Nanobody variants against a spore coat protein U domain

A leucine on one of the target's strands is the most distinctive residue of this site, because its backbone takes hydrogen bonds from the starting binder's CDR3. The target is a Spore coat protein U domain-containing protein from Pseudomonadota, and the binder is a 120-residue nanobody (VHH). All structures and outcomes here are computed, and none has been confirmed by experiment.

Target sequence: MKALLIALLLFSGSAWADCSITPNQDFAVLDQDGGVNVQYLIECDEPTAATLQIDPGQMVLRSANNHEIPLSAALSGEALIDEVPIDVGDAPLLVTIEFRSVLSTSVRYKAAGVYSSSVRLDLNY

Starting nanobody: QVQLVESGGGMVQPGGSLRLSCAASGFTFSSYAMSWVRRAPGKGPEWVSTISSRDGSTSYADSVKGRFTISRDNAKNTLYLQMNSLKPEDTALYYCATSITSYRKIRTHWGQGTQVTVSS

Folding the sequences together gives this model.
Amino acid sequence: MKALLIALLLFSGSAWADCSITPNQDFAVLDQDGGVNVQYLIECDEPTAATLQIDPGQMVLRSANNHEIPLSAALSGEALIDEVPIDVGDAPLLVTIEFRSVLSTSVRYKAAGVYSSSVRLDLNY
Amino acid sequence: QVQLVESGGGMVQPGGSLRLSCAASGFTFSSYAMSWVRRAPGKGPEWVSTISSRDGSTSYADSVKGRFTISRDNAKNTLYLQMNSLKPEDTALYYCATSITSYRKIRTHWGQGTQVTVSS
Repeated sequence: MKALLIALLLFSGSAWADCSITPNQDFAVLDQDGGVNVQYLIECDEPTAATLQIDPGQMVLRSANNHEIPLSAALSGEALIDEVPIDVGDAPLLVTIEFRSVLSTSVRYKAAGVYSSSVRLDLNY
Repeated sequence: QVQLVESGGGMVQPGGSLRLSCAASGFTFSSYAMSWVRRAPGKGPEWVSTISSRDGSTSYADSVKGRFTISRDNAKNTLYLQMNSLKPEDTALYYCATSITSYRKIRTHWGQGTQVTVSS
């Protein structure tokens, strides 16, 4: 019998005072080897060339017992640990980020329970 | 040149229904996800709903789940939002939007919006 694993993601955005990043949802639960698409609204007071990034340290799901499962995040196929360039113009930018976890290789040996990550999407400029 | 033109807004009493349309041109409509975003008086933009191009899957903001239904007709290049059980807090300018990636850059295209007003 496979252990029951629940993968929980908590979403937030971070920007300087002249810009904002707002996710469309505060959390998601991932299926085994599944993914979720999250929409972010990004707006700035002035046209801004920037990059989007998630700290590589957040690209892992952790249990209370410090078991870890890899997590990936991508914008149009570009991994967000590698900073992805964007231009925010006069109108808001709507981006979709795909979060995925591959649980299959670890499921036999992982304890049942909740594995979570708090992912913060950073706007760097 | 991408064009998005919203229609179907109007005034309605609480509990009423409206159906919004967005006519799209200037891009391959069937290849891109489409979204509805609204802007209420004195507030910033709020995402409402998205429909995927790939499998037609839909997602909704918690505040509209169960009341709003997004759909698309790829043959007519038209996006729809059916809004039922409308509340005063749904009063806003509603925009359709699509984000198109070219050469590793994302650009979001917006229509001019259609006004929805829900009041007694």

Numbering runs sequentially along each chain and follows no antibody scheme. At the start, the binder's S99 and T108 make those bonds to target L94. Elsewhere in CDR3, T101 hydrogen-bonds to target S76, K105 pairs with target D87, and I106 rests against target L75. The framework takes part too: P45 lies against target L41, E43 and P92, W47 against target N24 and Q39, and W110 against target P92.

1. The sequence containing T108->K is predicted to bind the target far more loosely than the start. In CDR3, T108 sits against target L93 and hydrogen-bonds to the backbone of target L94. With lysine there, the binder has no reliable placement. A long, charged side chain probably cannot make the same short-range bond or fit so close to the strand. The start remains the best design so far.

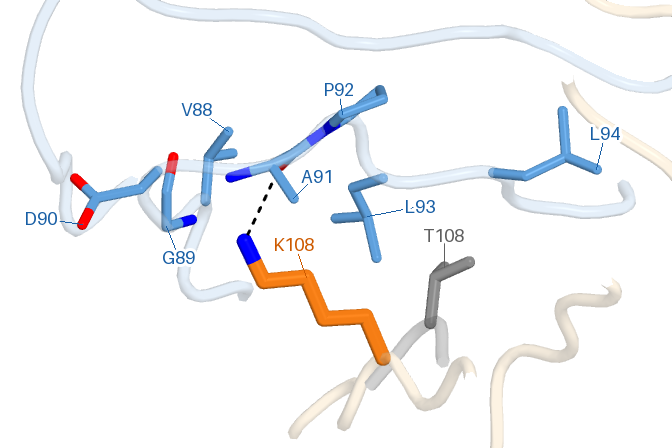
T108->K near target V88 through L94, with the old side chain in gray, the new one in orange and the target's residues in blue. Only one of the repeated predictions is pictured each time, with dashes for its possible hydrogen bonds; the text goes by what most predictions agree on, which may be fewer bonds.

2. So here's the deal with the S59->Y variant: it is predicted to bind much worse than the start. S59, in CDR2, only grazes target Q39, and the tyrosine version yields no trustworthy complex. The ring may need more room than is available, though such a light original contact says little about the cause. Serine stays.

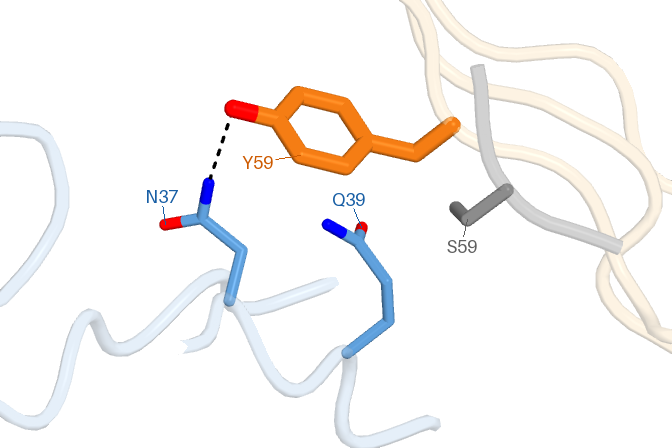
S59->Y with target N37 and Q39.

3. Relative to the best design so far, T50->D with T101->Q makes the nanobody a far poorer predicted binder. T50 in CDR2 brushes target Q39, and T101 in CDR3 hydrogen-bonds to target S76. The variant's contacts are too uncertain to read. Aspartate could bring a charge into a partly covered spot, and glutamine could overshoot S76, but the two effects cannot be separated. Neither change is kept.

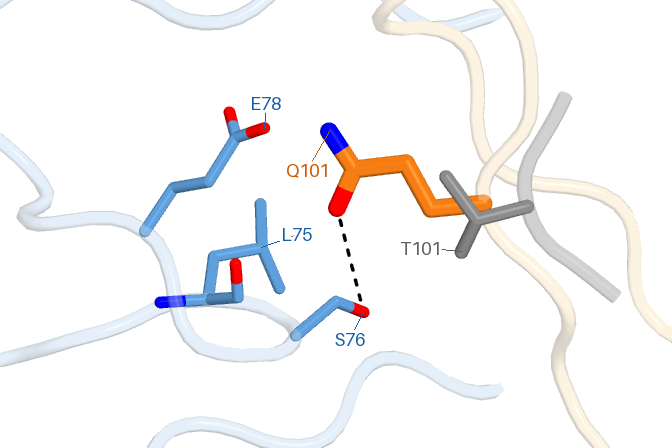
T101->Q with target L75, S76 and E78.

4. The sequence containing I106->V and R107->K, both in CDR3, is expected to bind more loosely than the start. I106 leans on target L75, while R107 has only a glancing contact with target L93. After the changes, the binder's position is in doubt. Both are conservative, but valine has less reach toward a neighbouring leucine, and lysine lacks arginine's broad, flat tip. Either could matter, and both are dropped.

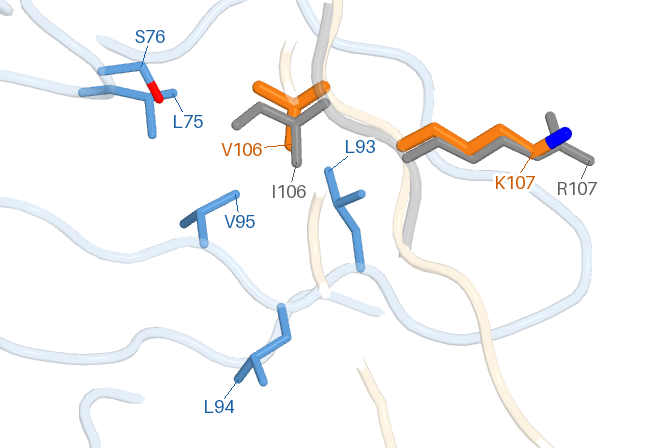
I106->V and R107->K with target L75, S76, L93, L94 and V95.

5. Here's the deal with T50->R plus S99->R: modelled binding is much worse than for the start. T50 lies at the fringe of target Q39, and S99 bonds to the backbone of target L94. No dependable arrangement emerges with the arginines. Two large, positive side chains plausibly crowd a surface that suits small polar ones, although neither can be blamed alone. The start is retained.

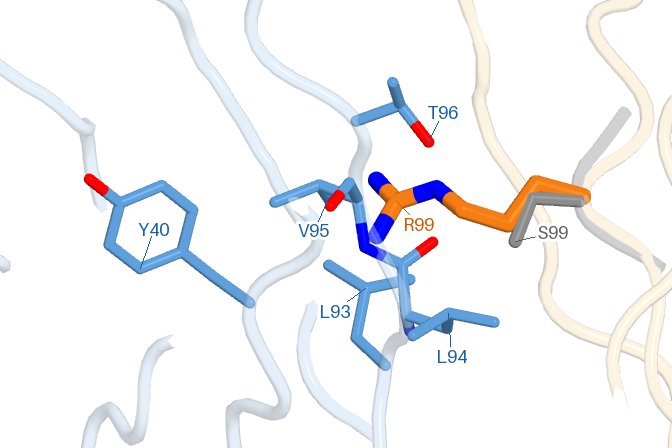
S99->R, laid onto the earlier design's pose, with target Y40 and L93 through T96.

6. Relative to the best design so far, I106->F makes the nanobody a poorer binder in the prediction. Isoleucine's nonpolar contact with target L75 gives way to an uncertain complex. Phenylalanine is also hydrophobic, so the likely issue is shape: a wide, rigid ring may not settle where a branched aliphatic chain does. Isoleucine stays.

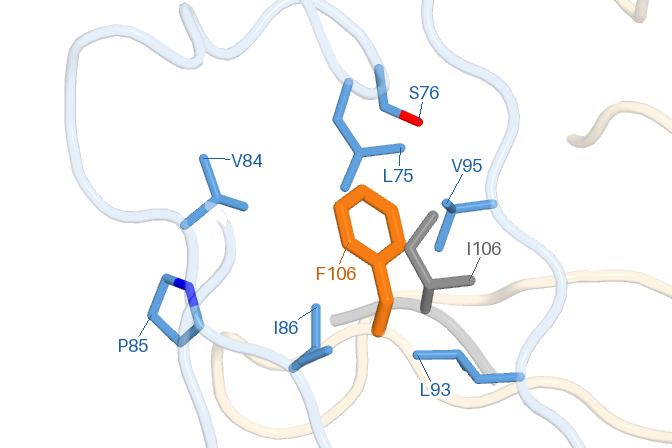
I106->F with target L75, S76, V84, P85, I86, L93 and V95.

7. The sequence containing T108->A is computed to bind far more loosely than the start. Alanine removes the hydroxyl that can bond to the backbone of target L94 and offers less surface to target L93, and the binder no longer docks convincingly. Since alanine is smaller than threonine, crowding cannot be the whole story at this position. The missing hydroxyl would account for both this result and the lysine one. The change is discarded.

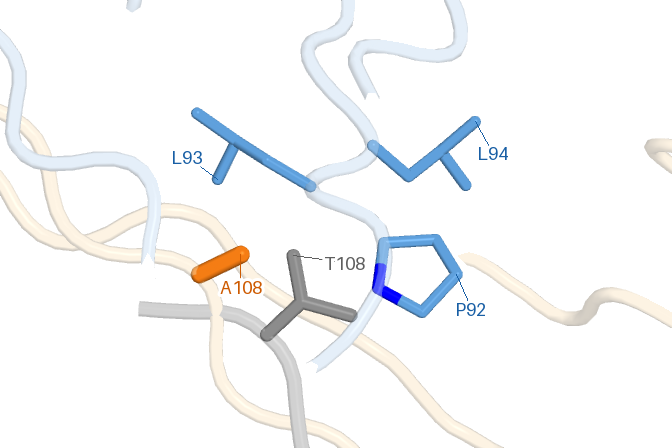
T108->A with target P92, L93 and L94.

8. With the S99->M and T108->W variant, the deal is that predicted binding is much worse than for the start. Both original CDR3 residues hydrogen-bond to the backbone of target L94, and the variant cannot be placed with any certainty. Exchanging two small hydroxyl side chains for bulky, mostly nonpolar ones probably costs those bonds and holds the loop away from the strand. Each change's share is unknown, and neither goes forward.

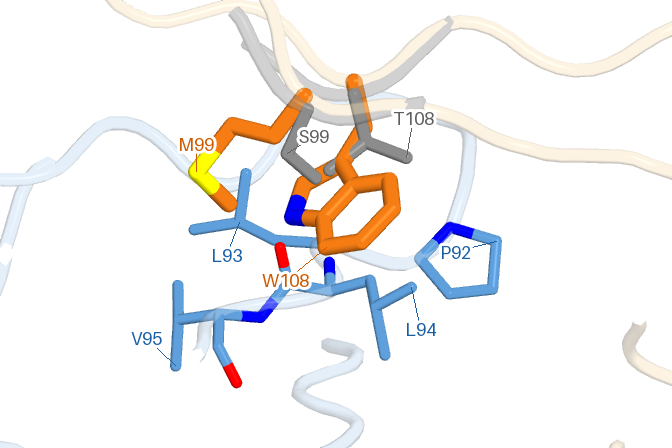
T108->W and S99->M, laid onto the earlier design's pose, with target P92 through V95.

9. Relative to the best design so far, T108->L makes the nanobody a far poorer modelled binder. Threonine lies beside target L93 and L94, so another leucine might look like a natural match, yet no credible binding arrangement results. The partner at L94 is the polar backbone, and a hydrocarbon side chain cannot hydrogen-bond to it, which likely explains the loss. Threonine stays.

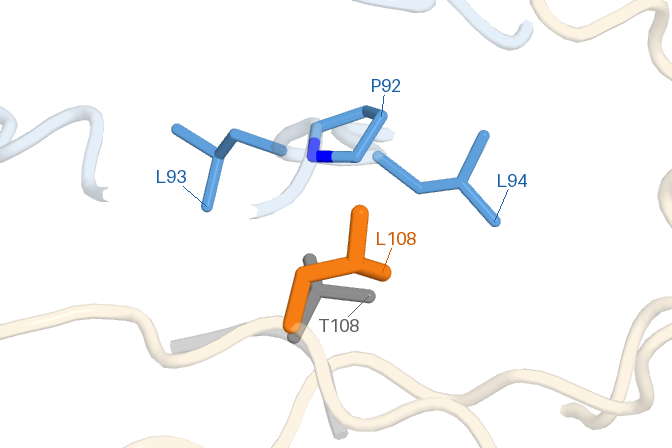
T108->L, laid onto the earlier design's pose, with target P92, L93 and L94.

10. The sequence containing T101->P is predicted to bind more loosely than the start. T101 hydrogen-bonds to target S76, whereas the proline variant's interface is unresolved. Proline has no hydroxyl or backbone NH and also restricts how CDR3 can bend, so either lost bonding or altered loop shape could be responsible. It is not adopted.

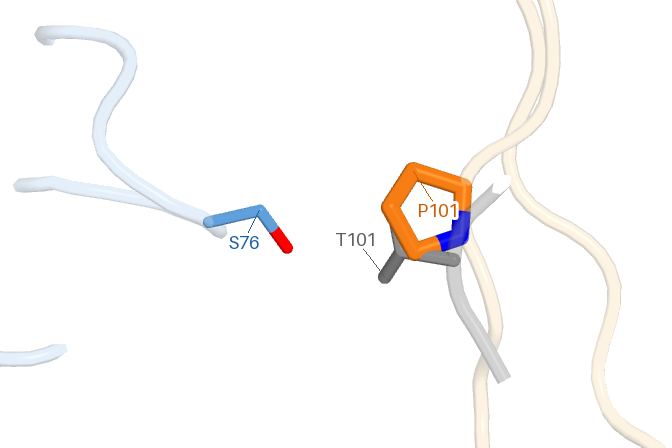
T101->P with target S76.

11. So here's the deal with the S102->Y and K105->R variant: it is predicted to bind better than the start. CDR3 position 102 has no consistent target contact as either serine or tyrosine. At 105, arginine keeps lysine's contact and salt bridge with target D87, and it also lies against target P85 and hydrogen-bonds to the backbone of target I86. In addition, binder I106 gains a backbone-to-backbone bond with target P85, and binder W110 reaches target A91. Arginine's flat tip can donate several hydrogen bonds, which makes it a plausible contributor, but neither change is tested alone. Both enter the best design so far.

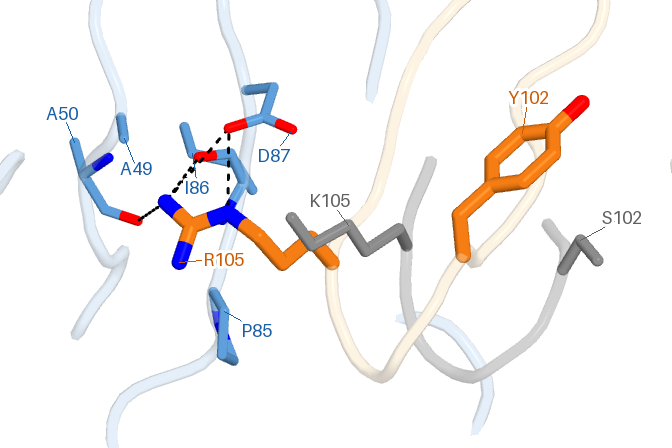
K105->R and S102->Y with target A49, A50, P85, I86 and D87.

12. Relative to that new best design, T108->V makes the nanobody a far poorer predicted binder. Threonine's contacts with target L93 and the L94 backbone are replaced by a complex too uncertain to interpret. This is an informative comparison, because valine has nearly threonine's shape, with a methyl in place of the hydroxyl. That points to the hydrogen bond as the feature that matters. Valine is not kept.

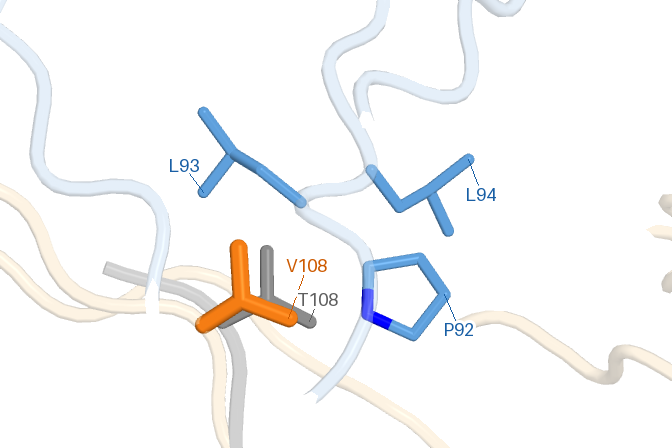
T108->V, laid onto the earlier design's pose, with target P92, L93 and L94.

13. The sequence containing R104->S is expected to bind more tightly than the best design so far. This CDR3 residue only skims target P85 both before and after, so the contacts do not explain the gain. A small, neutral side chain might ease crowding or charge repulsion near the binder's own R105 and R107, but that is a guess. S104 is carried forward with Y102 and R105.

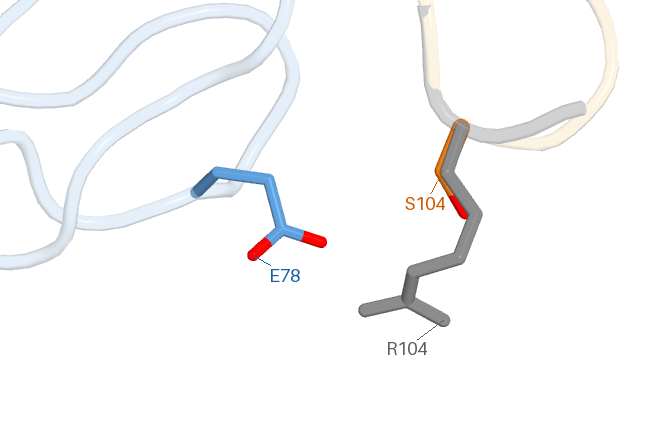
R104->S with target E78.

14. Here's the deal with T108->S: its computed binding is better than that of the best design so far. Like threonine, serine sits against target L93 and hydrogen-bonds to the backbone of target L94. Unlike lysine, alanine, tryptophan, leucine and valine, it preserves the hydroxyl. Shedding the methyl may let that group find a more comfortable angle, although the unchanged contacts cannot confirm this. S108 joins the best design so far.

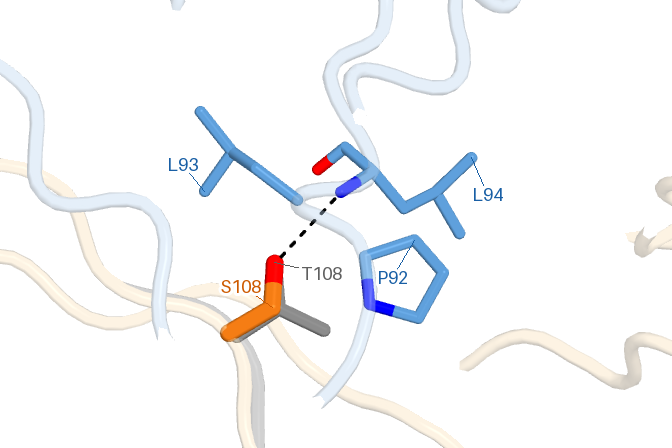
T108->S with target P92, L93 and L94.

15. Relative to the best design so far, S35->I makes the nanobody a far poorer binder by prediction. S35, in CDR1, just reaches target L94, and the isoleucine variant finds no convincing seat on the target. A bulky, branched side chain may disturb the surrounding binder residues or obstruct the target strand. Serine stays.

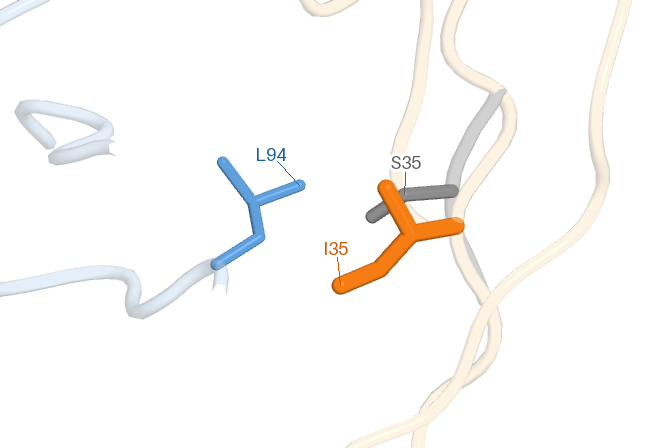
S35->I with target L94.

16. The sequence containing S35->G is predicted to bind far more loosely than the best design so far. Glycine keeps the faint contact with target L94, while binder T50 settles against target Q39 and binder W110 loses contact with target L41. These shifts hardly explain so large a drop. With both a larger and a smaller residue faring badly, serine may be supporting the shape of the binding face. The change is dropped.

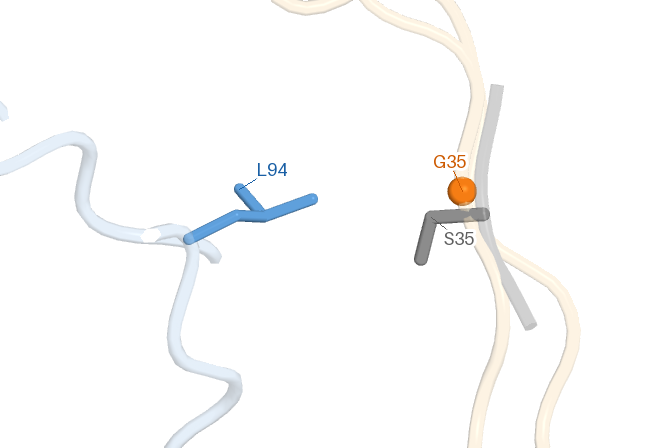
S35->G with target L94.

The best design overall comes from round 14 and carries S102->Y, R104->S, K105->R and T108->S. It is predicted to bind far better than the start, and its interface is modelled with confidence.

Final nanobody: QVQLVESGGGMVQPGGSLRLSCAASGFTFSSYAMSWVRRAPGKGPEWVSTISSRDGSTSYADSVKGRFTISRDNAKNTLYLQMNSLKPEDTALYYCATSITYYSRIRSHWGQGTQVTVSS

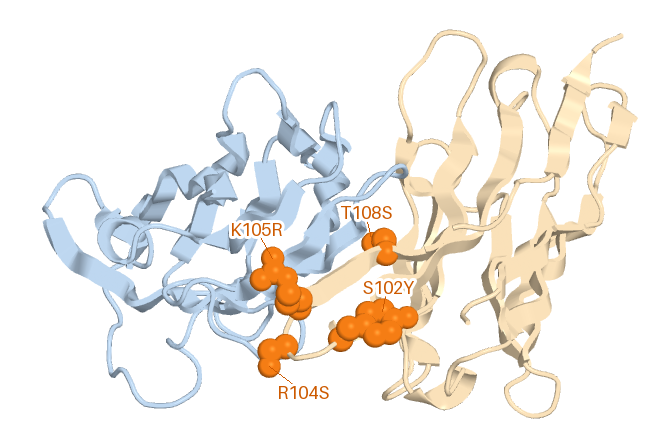
The whole final complex, with the target in pale blue, the binder in pale orange and the side chains that differ from the start as orange spheres.

So what does this target want? Most clearly, the predictions favor a small hydroxyl side chain at binder position 108, facing target L93 and the L94 backbone, with serine ahead of threonine. Binder S99 bonds to the same backbone and looks worth keeping, although it is only changed in pairs. At binder 105, the favored design has an arginine spanning target P85, I86 and D87, accompanied by Y102, whose own contribution is unknown. Serine is preferred over arginine at 104. Isoleucine suits 106, where its side chain meets target L75 and its backbone bonds to target P85 and D87 in the final complex, with binder R107 also resting against D87.

The framework supplies the rest of the modelled interface through ring-shaped side chains that these rounds never vary: P45 against target L41, E43 and P92, W47 against target N24, Q39 and L94, and W110 against target L41, A91 and P92. On the binder, the predictions disfavor losing the hydroxyl at 108, isoleucine or glycine at 35, tyrosine at 59, proline at 101 and phenylalanine at 106, as well as both pairs that put a charge at 50. Although the site is rich in leucines, they favor small polar groups that can reach its backbone over added hydrophobic bulk.